# Mutating a nanobody against a bacterial RNA-binding protein

Our target is a bacterial RNA-binding protein, or possibly one domain of it: MTTTFAVRGDYIQLDQLLKAANLVSSGGEAHAAVEAGLVKVDGRPESRKRAKLRVGQKVHFNGEDVLLVAEG

Our starting binder is this nanobody, numbered sequentially rather than by antibody convention: DVQLVESGGGLVQPGGSLRLSCAASGFDFNKYVFGWFRQAPGKEREFIGSIIASSGIAFYAVSEKGRFTISRDNSKNTLYLQMNSLRPEDTAVYYCAADEAGTGKEYEYWGQGTLVTVSS

Every structure and outcome here is a computed prediction, not a measurement.

## Alanine, arginine and phenylalanine in place of Ile52, Phe59 and Glu106

The binder's Ile52 rests against target Ala32 and Ala36. Its Phe59 covers target Val24, Glu29, Ala33, Leu38 and Phe61, and its Glu106 hydrogen-bonds to target His60. The triple substitution reduces predicted affinity. The variant has no reliable placement on the target, perhaps because hydrophobic contact is lost, though we cannot blame any single mutation. The starting sequence remains our working design.

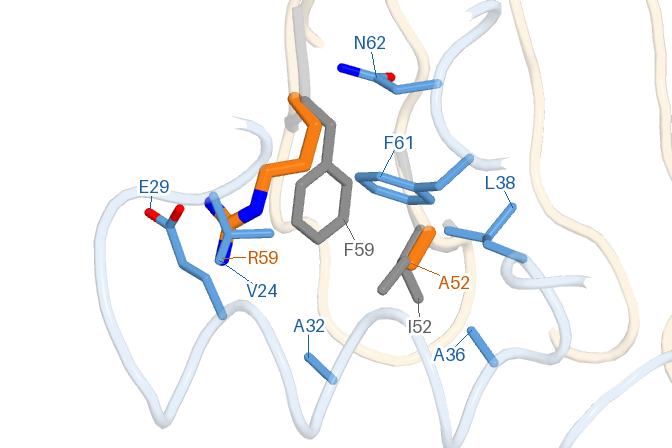
Arginine and alanine in place of Phe59 and Ile52, overlaid on the earlier pose, with old side chains gray, new ones orange and target residues, including Ala36, Leu38 and Phe61, blue. Throughout, dashed lines are the polar contacts of just the one model drawn; some don't hold up in repeat predictions, and the text doesn't count them.

## Alanine in place of Gly104

In the binder's CDR3 loop, the backbone of Gly104 hydrogen-bonds to target Lys40. Introducing alanine leaves predicted affinity about the same. The bond gives way to contact with target Pro45, plausibly an even trade, and we keep glycine.

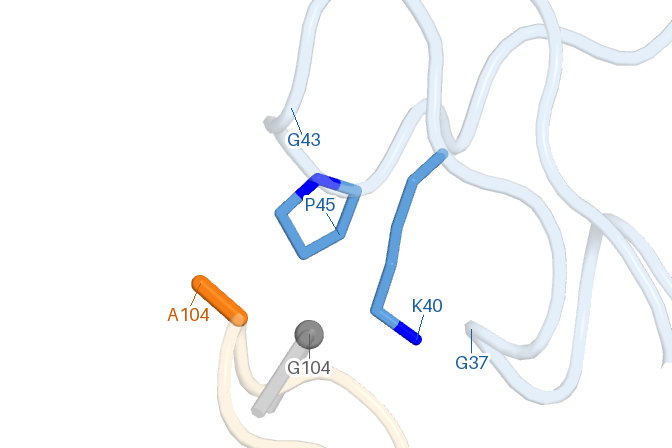
Alanine in place of Gly104, with target Lys40 and Pro45.

## Tyrosine in place of Ala101

In the same loop, Ala101 just grazes target Ala36. Tyrosine here improves predicted binding. It lies against target Glu35 and Ala36, and the ring probably covers helix surface that a methyl group cannot reach. Binder Phe59 also gains contact with target Ala32, while binder Gly104 loses its hydrogen bond. Tyr101 joins the working design.

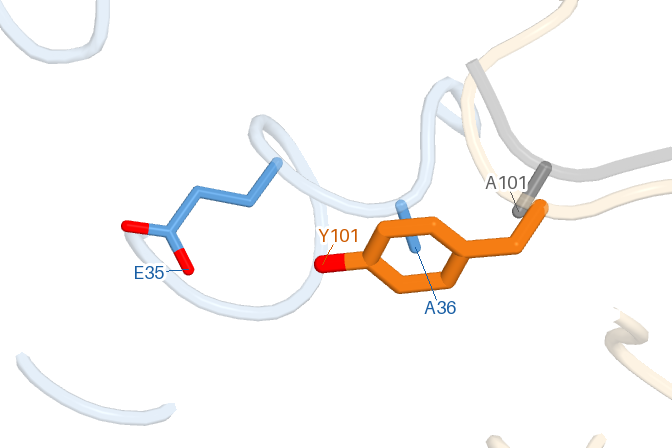
Tyrosine in place of Ala101, with target Glu35 and Ala36.

## Leucine in place of Ser50

Now to CDR2, where Ser50 brushes target Leu38 and Asn62. The leucine substitution sharply reduces predicted affinity, and no dependable complex emerges. We might expect one leucine to welcome another, but this spot may be too tight or too polar. Serine stays.

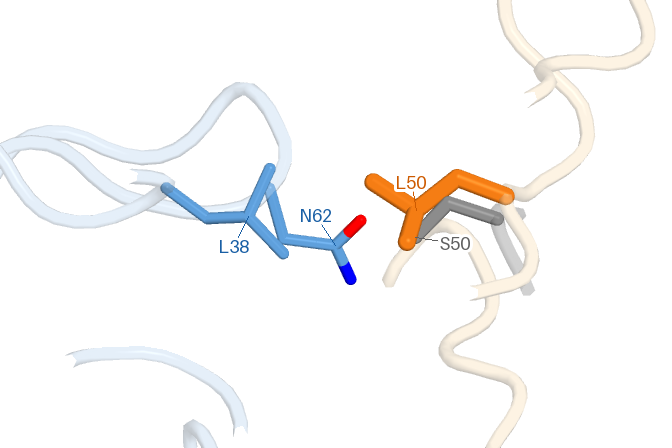
Leucine in place of Ser50, with target Leu38 and Asn62.

## Arginine in place of Ser50

Take that same serine, beside target Leu38 and Asn62. Introducing arginine greatly decreases predicted affinity, so we keep serine. Again the binder cannot be placed convincingly. A long, charged side chain probably finds neither room nor a compensating charge here.

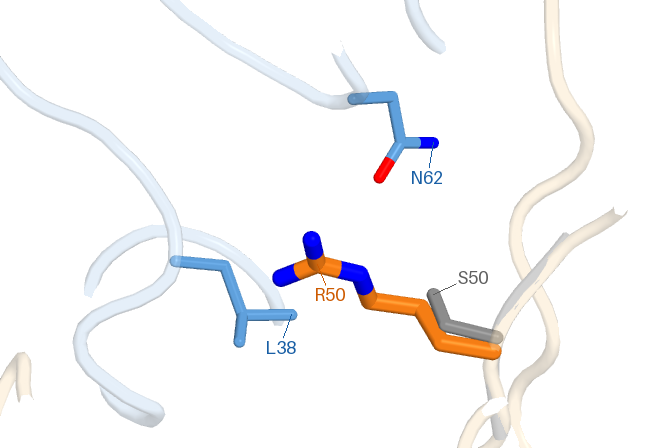
Arginine in place of Ser50, with target Leu38 and Asn62.

## Isoleucine in place of Lys105

Lys105, in CDR3, makes no consistent contact with the target. Isoleucine here severely weakens predicted binding, leaving the bound arrangement uncertain. The contacts do not explain this, and the working design is unchanged.

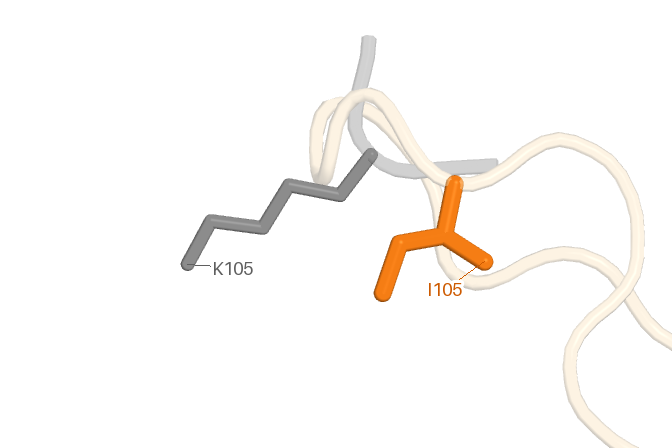
Isoleucine in place of Lys105, with no target residue near enough to draw.

## Asparagine in place of Tyr101

Recall that our Tyr101 lies against target Glu35 and Ala36. The asparagine substitution strongly reduces predicted affinity, and we get no trustworthy complex. A short, polar amide is presumably a poor stand-in for a broad ring on this helix. Tyrosine stays.

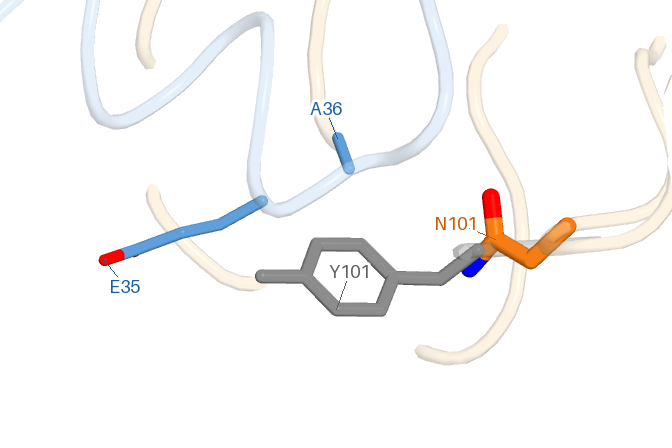
Asparagine in place of Tyr101, with target Glu35 and Ala36.

## Lysine, valine and aspartate in place of Tyr101, Thr103 and Glu106

Within CDR3, Tyr101 covers target Glu35 and Ala36, Thr103 skims that alanine, and Glu106 now forms a salt bridge with target Lys40. Introducing these mutations decreases predicted affinity, and none is kept. Of tyrosine's partners, Lys101 retains only Ala36, and Val103 makes no lasting contact. Asp106 preserves the bridge and hydrogen-bonds to target His60. Binder Gly104 regains its bond, but binder Gly102 loses a backbone hydrogen bond to target Ala36. The losses along the helix may outweigh the gains.

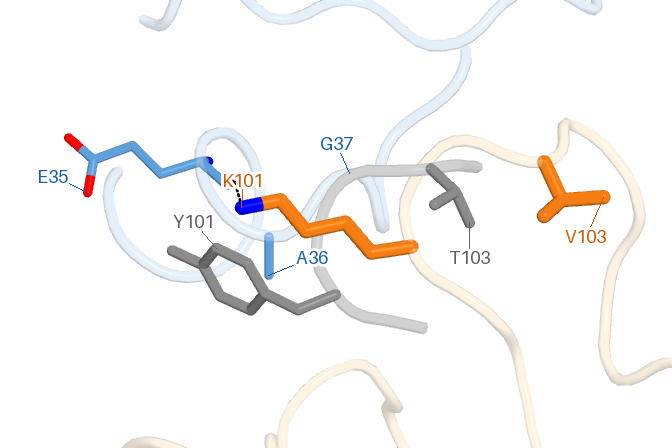
Lysine and valine in place of Tyr101 and Thr103, with target Glu35, Ala36 and Gly37.

## Glutamine in place of Asp99

Asp99, early in CDR3, makes only glancing contact with target Leu38. Glutamine here improves predicted binding and enters the working design. It merely brushes target Gly37 and Leu38, so contacts explain little. Perhaps a neutral amide is easier than a charge to shield from water beside a leucine.

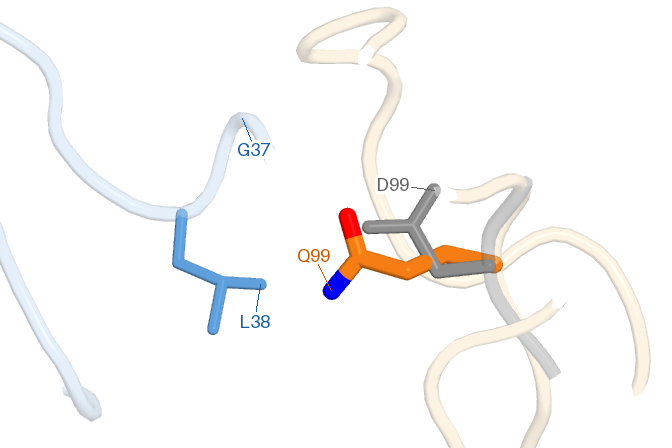
Glutamine in place of Asp99, with target Gly37 and Leu38.

## Arginine in place of Glu100

Next door, binder Glu100 lightly touches target Ala36. The arginine substitution is roughly neutral for predicted affinity. Contact remains just as faint, which suggests that this side chain mostly faces water, where either charge is comfortable. We keep glutamate.

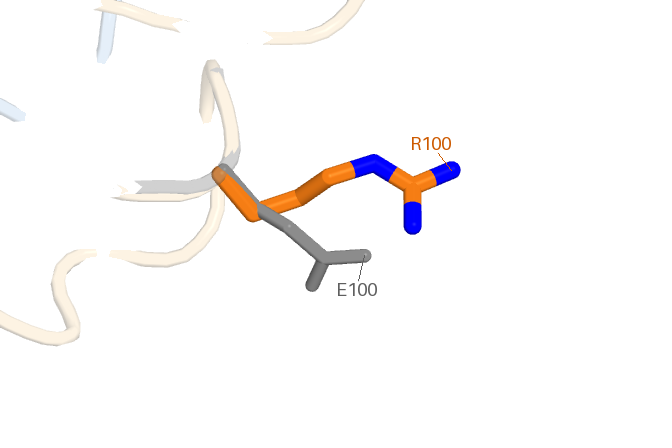
Arginine in place of Glu100, with no target residue near enough to draw.

## Leucine in place of Gly102

Binder Gly102 hydrogen-bonds to target Ala36, backbone to backbone. Introducing leucine greatly decreases predicted affinity. Leucine leans on target Ala36 and Gly37, but the bond disappears. So do the binder's Glu106 salt bridge, its Tyr101 contact with target Glu35, and its Phe59 contact with target Leu38. New contacts from binder Ser50, Ile52 and Gly104 do not compensate. The added bulk probably displaces the loop, and glycine stays.

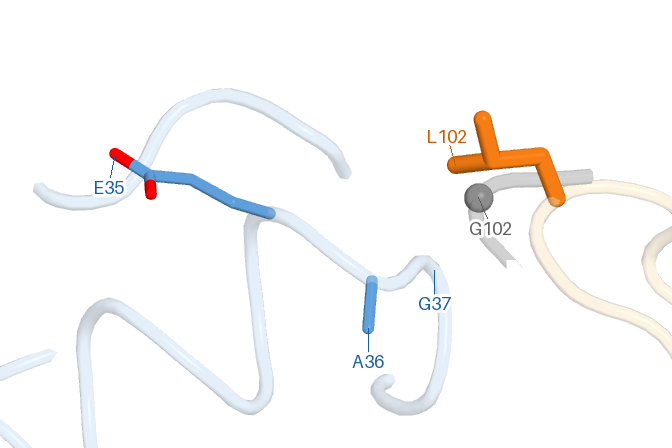
Leucine in place of Gly102, with target Glu35, Ala36 and Gly37.

## Methionine, valine and tryptophan in place of Val33, Phe59 and Glu106

Val33, in CDR1, meets target Leu38. Binder Phe59 spans the largely hydrophobic patch that includes this leucine, and binder Glu106 pairs with target Lys40. Together these mutations severely weaken predicted binding, and we keep none. No clear binding mode emerges. Crowding, the missing phenyl ring and the lost charge could each contribute.

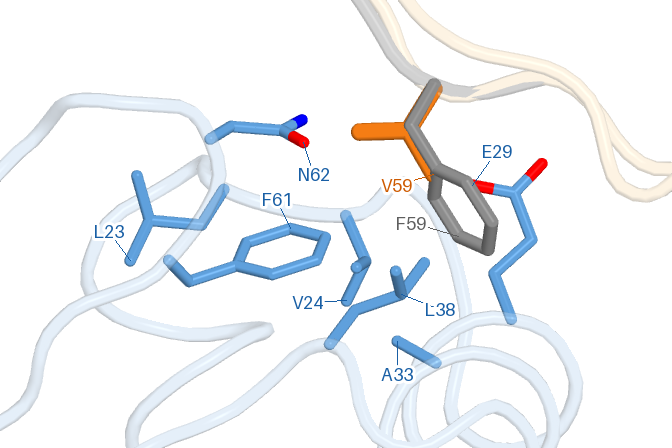
Valine in place of Phe59, overlaid on the earlier pose, with target residues including Val24, Leu38 and Phe61.

## Threonine in place of Ser50

We return to binder Ser50, just within reach of target Leu38 and Asn62. The threonine substitution is essentially neutral for predicted affinity. The same light contacts persist, and the backbone of binder Tyr60 gains a hydrogen bond to target Asn62. A small, polar residue seems to fit where leucine and arginine do not. The working design is unchanged.

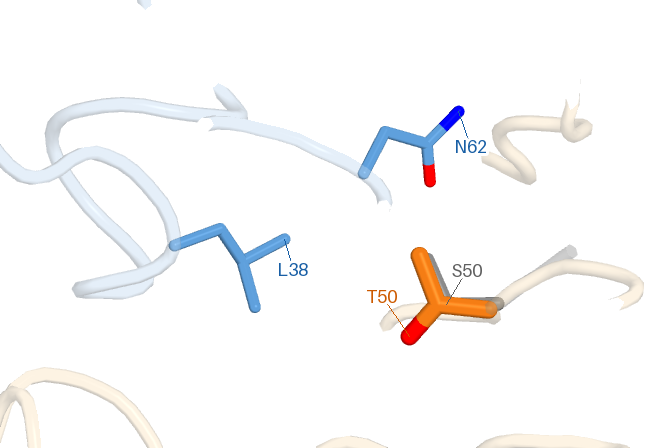
Threonine in place of Ser50, with target Leu38 and Asn62.

## Leucine, alanine and glutamine in place of Gly102, Gly104 and Glu106

In CDR3, Gly102 bonds to target Ala36, Gly104 skims target Gly37, Lys40 and Pro45, and Glu106 bridges to that lysine. Introducing these mutations sharply decreases predicted affinity, so none carries forward. Leu102 loses the backbone bond, Ala104 only grazes the proline, and Gln106 touches the lysine without pairing charges. Binder Tyr101 also slips off target Glu35. Given its effect alone, leucine could account for much of this.

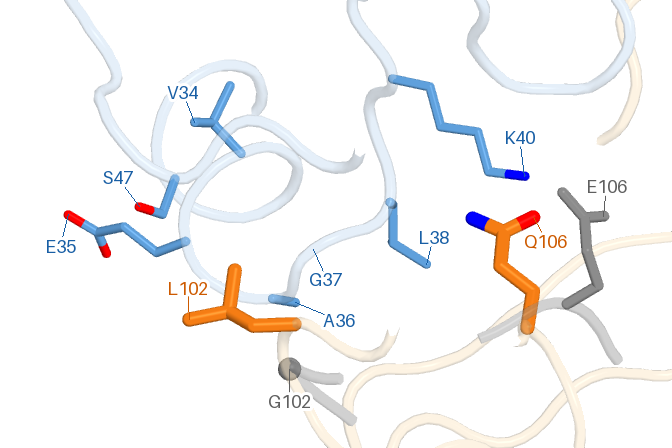
Leucine and glutamine in place of Gly102 and Glu106, with target residues including Glu35, Ala36 and Lys40.

## Tryptophan in place of Ile52

Ile52, in CDR2, sits against target Ala32 and Ala36, a helical turn apart. Tryptophan here greatly weakens predicted binding, and the binder finds no well-defined position. Those alanines probably let the helix approach too closely to admit a double ring. Isoleucine stays.

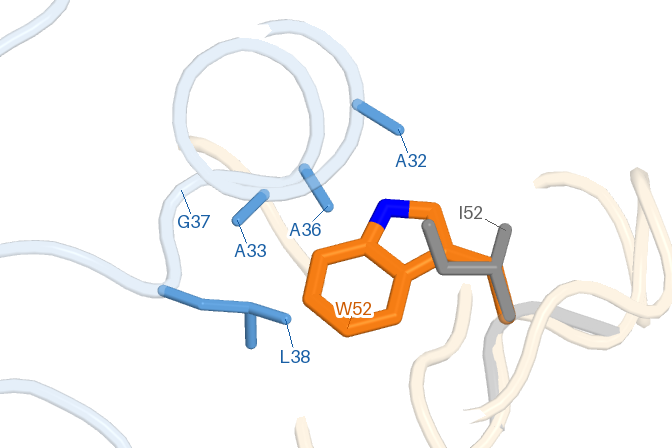
Tryptophan in place of Ile52, overlaid on the earlier pose, with target residues including Ala32 and Ala36.

## Asparagine, valine and isoleucine in place of Ser50, Ser55 and Lys105

Binder Ser50 brushes target Leu38 and Asn62, while Ser55 in CDR2 and Lys105 in CDR3 have no regular target partner. The combined substitution enhances predicted affinity, and all three join the working design. Asn50 hydrogen-bonds to target Asn62, whereas Val55 and Ile105 make no persistent contact. That bond is a plausible reason, but no variant isolates it. Notice that Ile105, so damaging alone, is tolerated in this background, for reasons the contacts do not reveal.

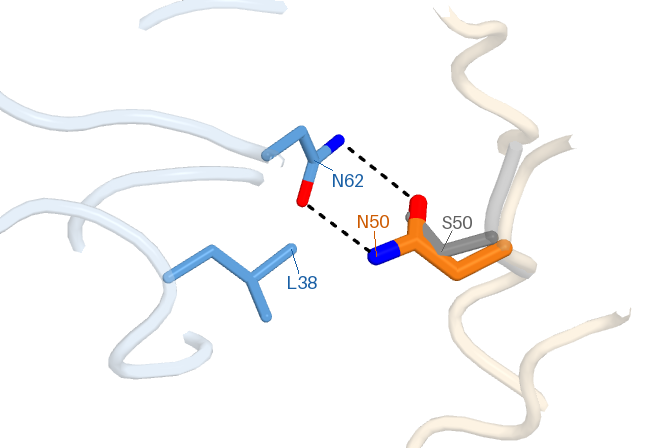
Asparagine in place of Ser50, with target Leu38 and Asn62.

## Isoleucine, alanine and leucine in place of Phe59, Gly102 and Gly104

On the binder, Phe59 covers its broad patch, Gly102 bonds to target Ala36, and Gly104 skims target Gly37, Lys40 and Pro45. Introducing these mutations decreases predicted affinity, and we leave them behind. Ala102 keeps the backbone bond and Leu104 rests on the proline, but Ile59 reaches only target Glu29 and Phe61. Reduced hydrophobic coverage is a likely cause, though we cannot separate the mutations.

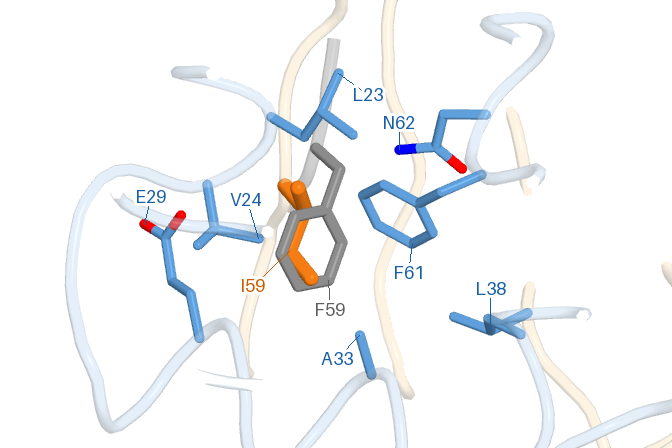
Isoleucine in place of Phe59, with target residues including Val24, Glu29, Leu38 and Phe61.

## Leucine, histidine and glutamine in place of Val33, Tyr101 and Gly104

The binder's Val33 meets target Leu38, its Tyr101 covers target Glu35 and Ala36, and its Gly104 lies near target Pro45. These mutations strongly weaken predicted binding and are dropped. Leu33 retains valine's contact, and Gln104 touches the proline and hydrogen-bonds to the backbone of target Gly43. His101, however, loses target Glu35. That loss, or crowding by Leu33, may outweigh the new bond.

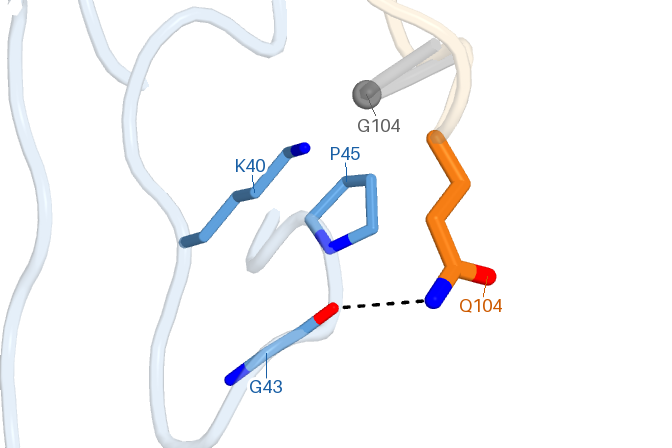
Glutamine in place of Gly104, with the old binder overlaid on the new pose beside target Lys40, Gly43 and Pro45.

## Serine, glutamate and alanine in place of Asn50, Gln99 and Tyr101

Our Asn50 bonds to target Asn62, Gln99 brushes target Gly37 and Leu38, and Tyr101 lies along the helix. The triple substitution greatly reduces predicted affinity, so the working design stands. Ser50 loses the hydrogen bond, Glu99 brings back a negative charge, and Ala101 holds only target Ala36. These changes probably undo earlier gains, despite added contacts from binder Tyr60 and Glu106.

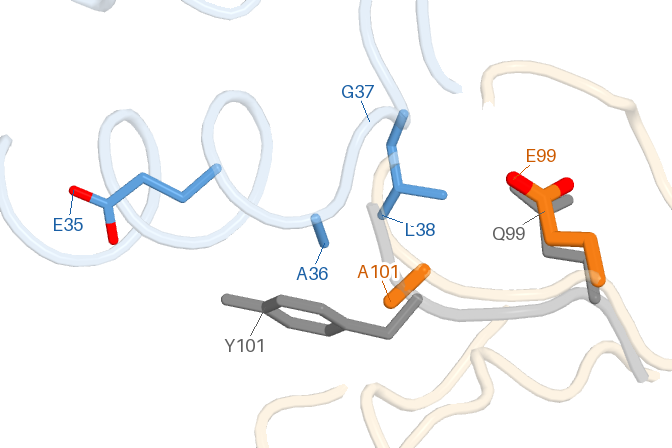
Alanine and glutamate in place of Tyr101 and Gln99, with target Glu35 through Leu38.

## The resulting design

Our best design carries Asn50, Val55, Gln99, Tyr101 and Ile105. It is predicted to bind far better than the start, with a confidently modeled interface.

Here is its sequence: DVQLVESGGGLVQPGGSLRLSCAASGFDFNKYVFGWFRQAPGKEREFIGNIIASVGIAFYAVSEKGRFTISRDNSKNTLYLQMNSLRPEDTAVYYCAAQEYGTGIEYEYWGQGTLVTVSS

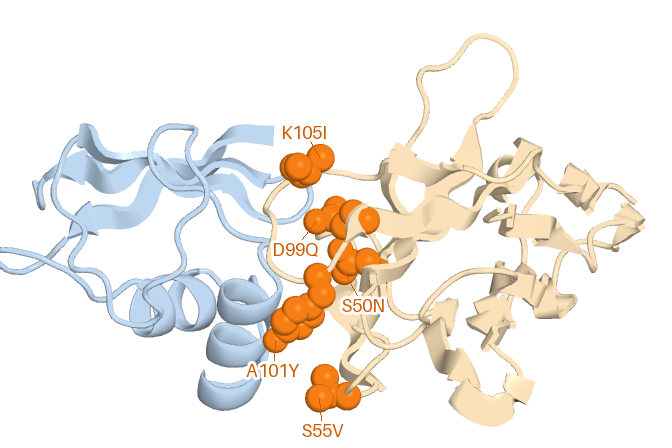
The whole final complex, with the target pale blue, the binder pale orange and side chains that differ from the start as orange spheres.

So what does this target want? The predictions favor a hydrophobic center: aromatic Phe59 over the patch around target Val24, Leu38 and Phe61, compact Val33 against that leucine, and medium-sized Ile52 against target Ala32 and Ala36. In CDR3 they favor the broad Tyr101 ring on target Glu35 and Ala36, tiny Gly102 bonding to that alanine's backbone, neutral Gln99, and acidic Glu106 facing target Lys40. Small, polar Asn50 suits target Asn62, while the framework's Phe47 and Val62 rest against target Asn62 and Glu64, respectively.

The predictions disfavor bulky replacements at binder positions 50, 52 and 102, and giving up Tyr101. Replacing Phe59 or Glu106 also looks unfavorable, although we see that only alongside other mutations.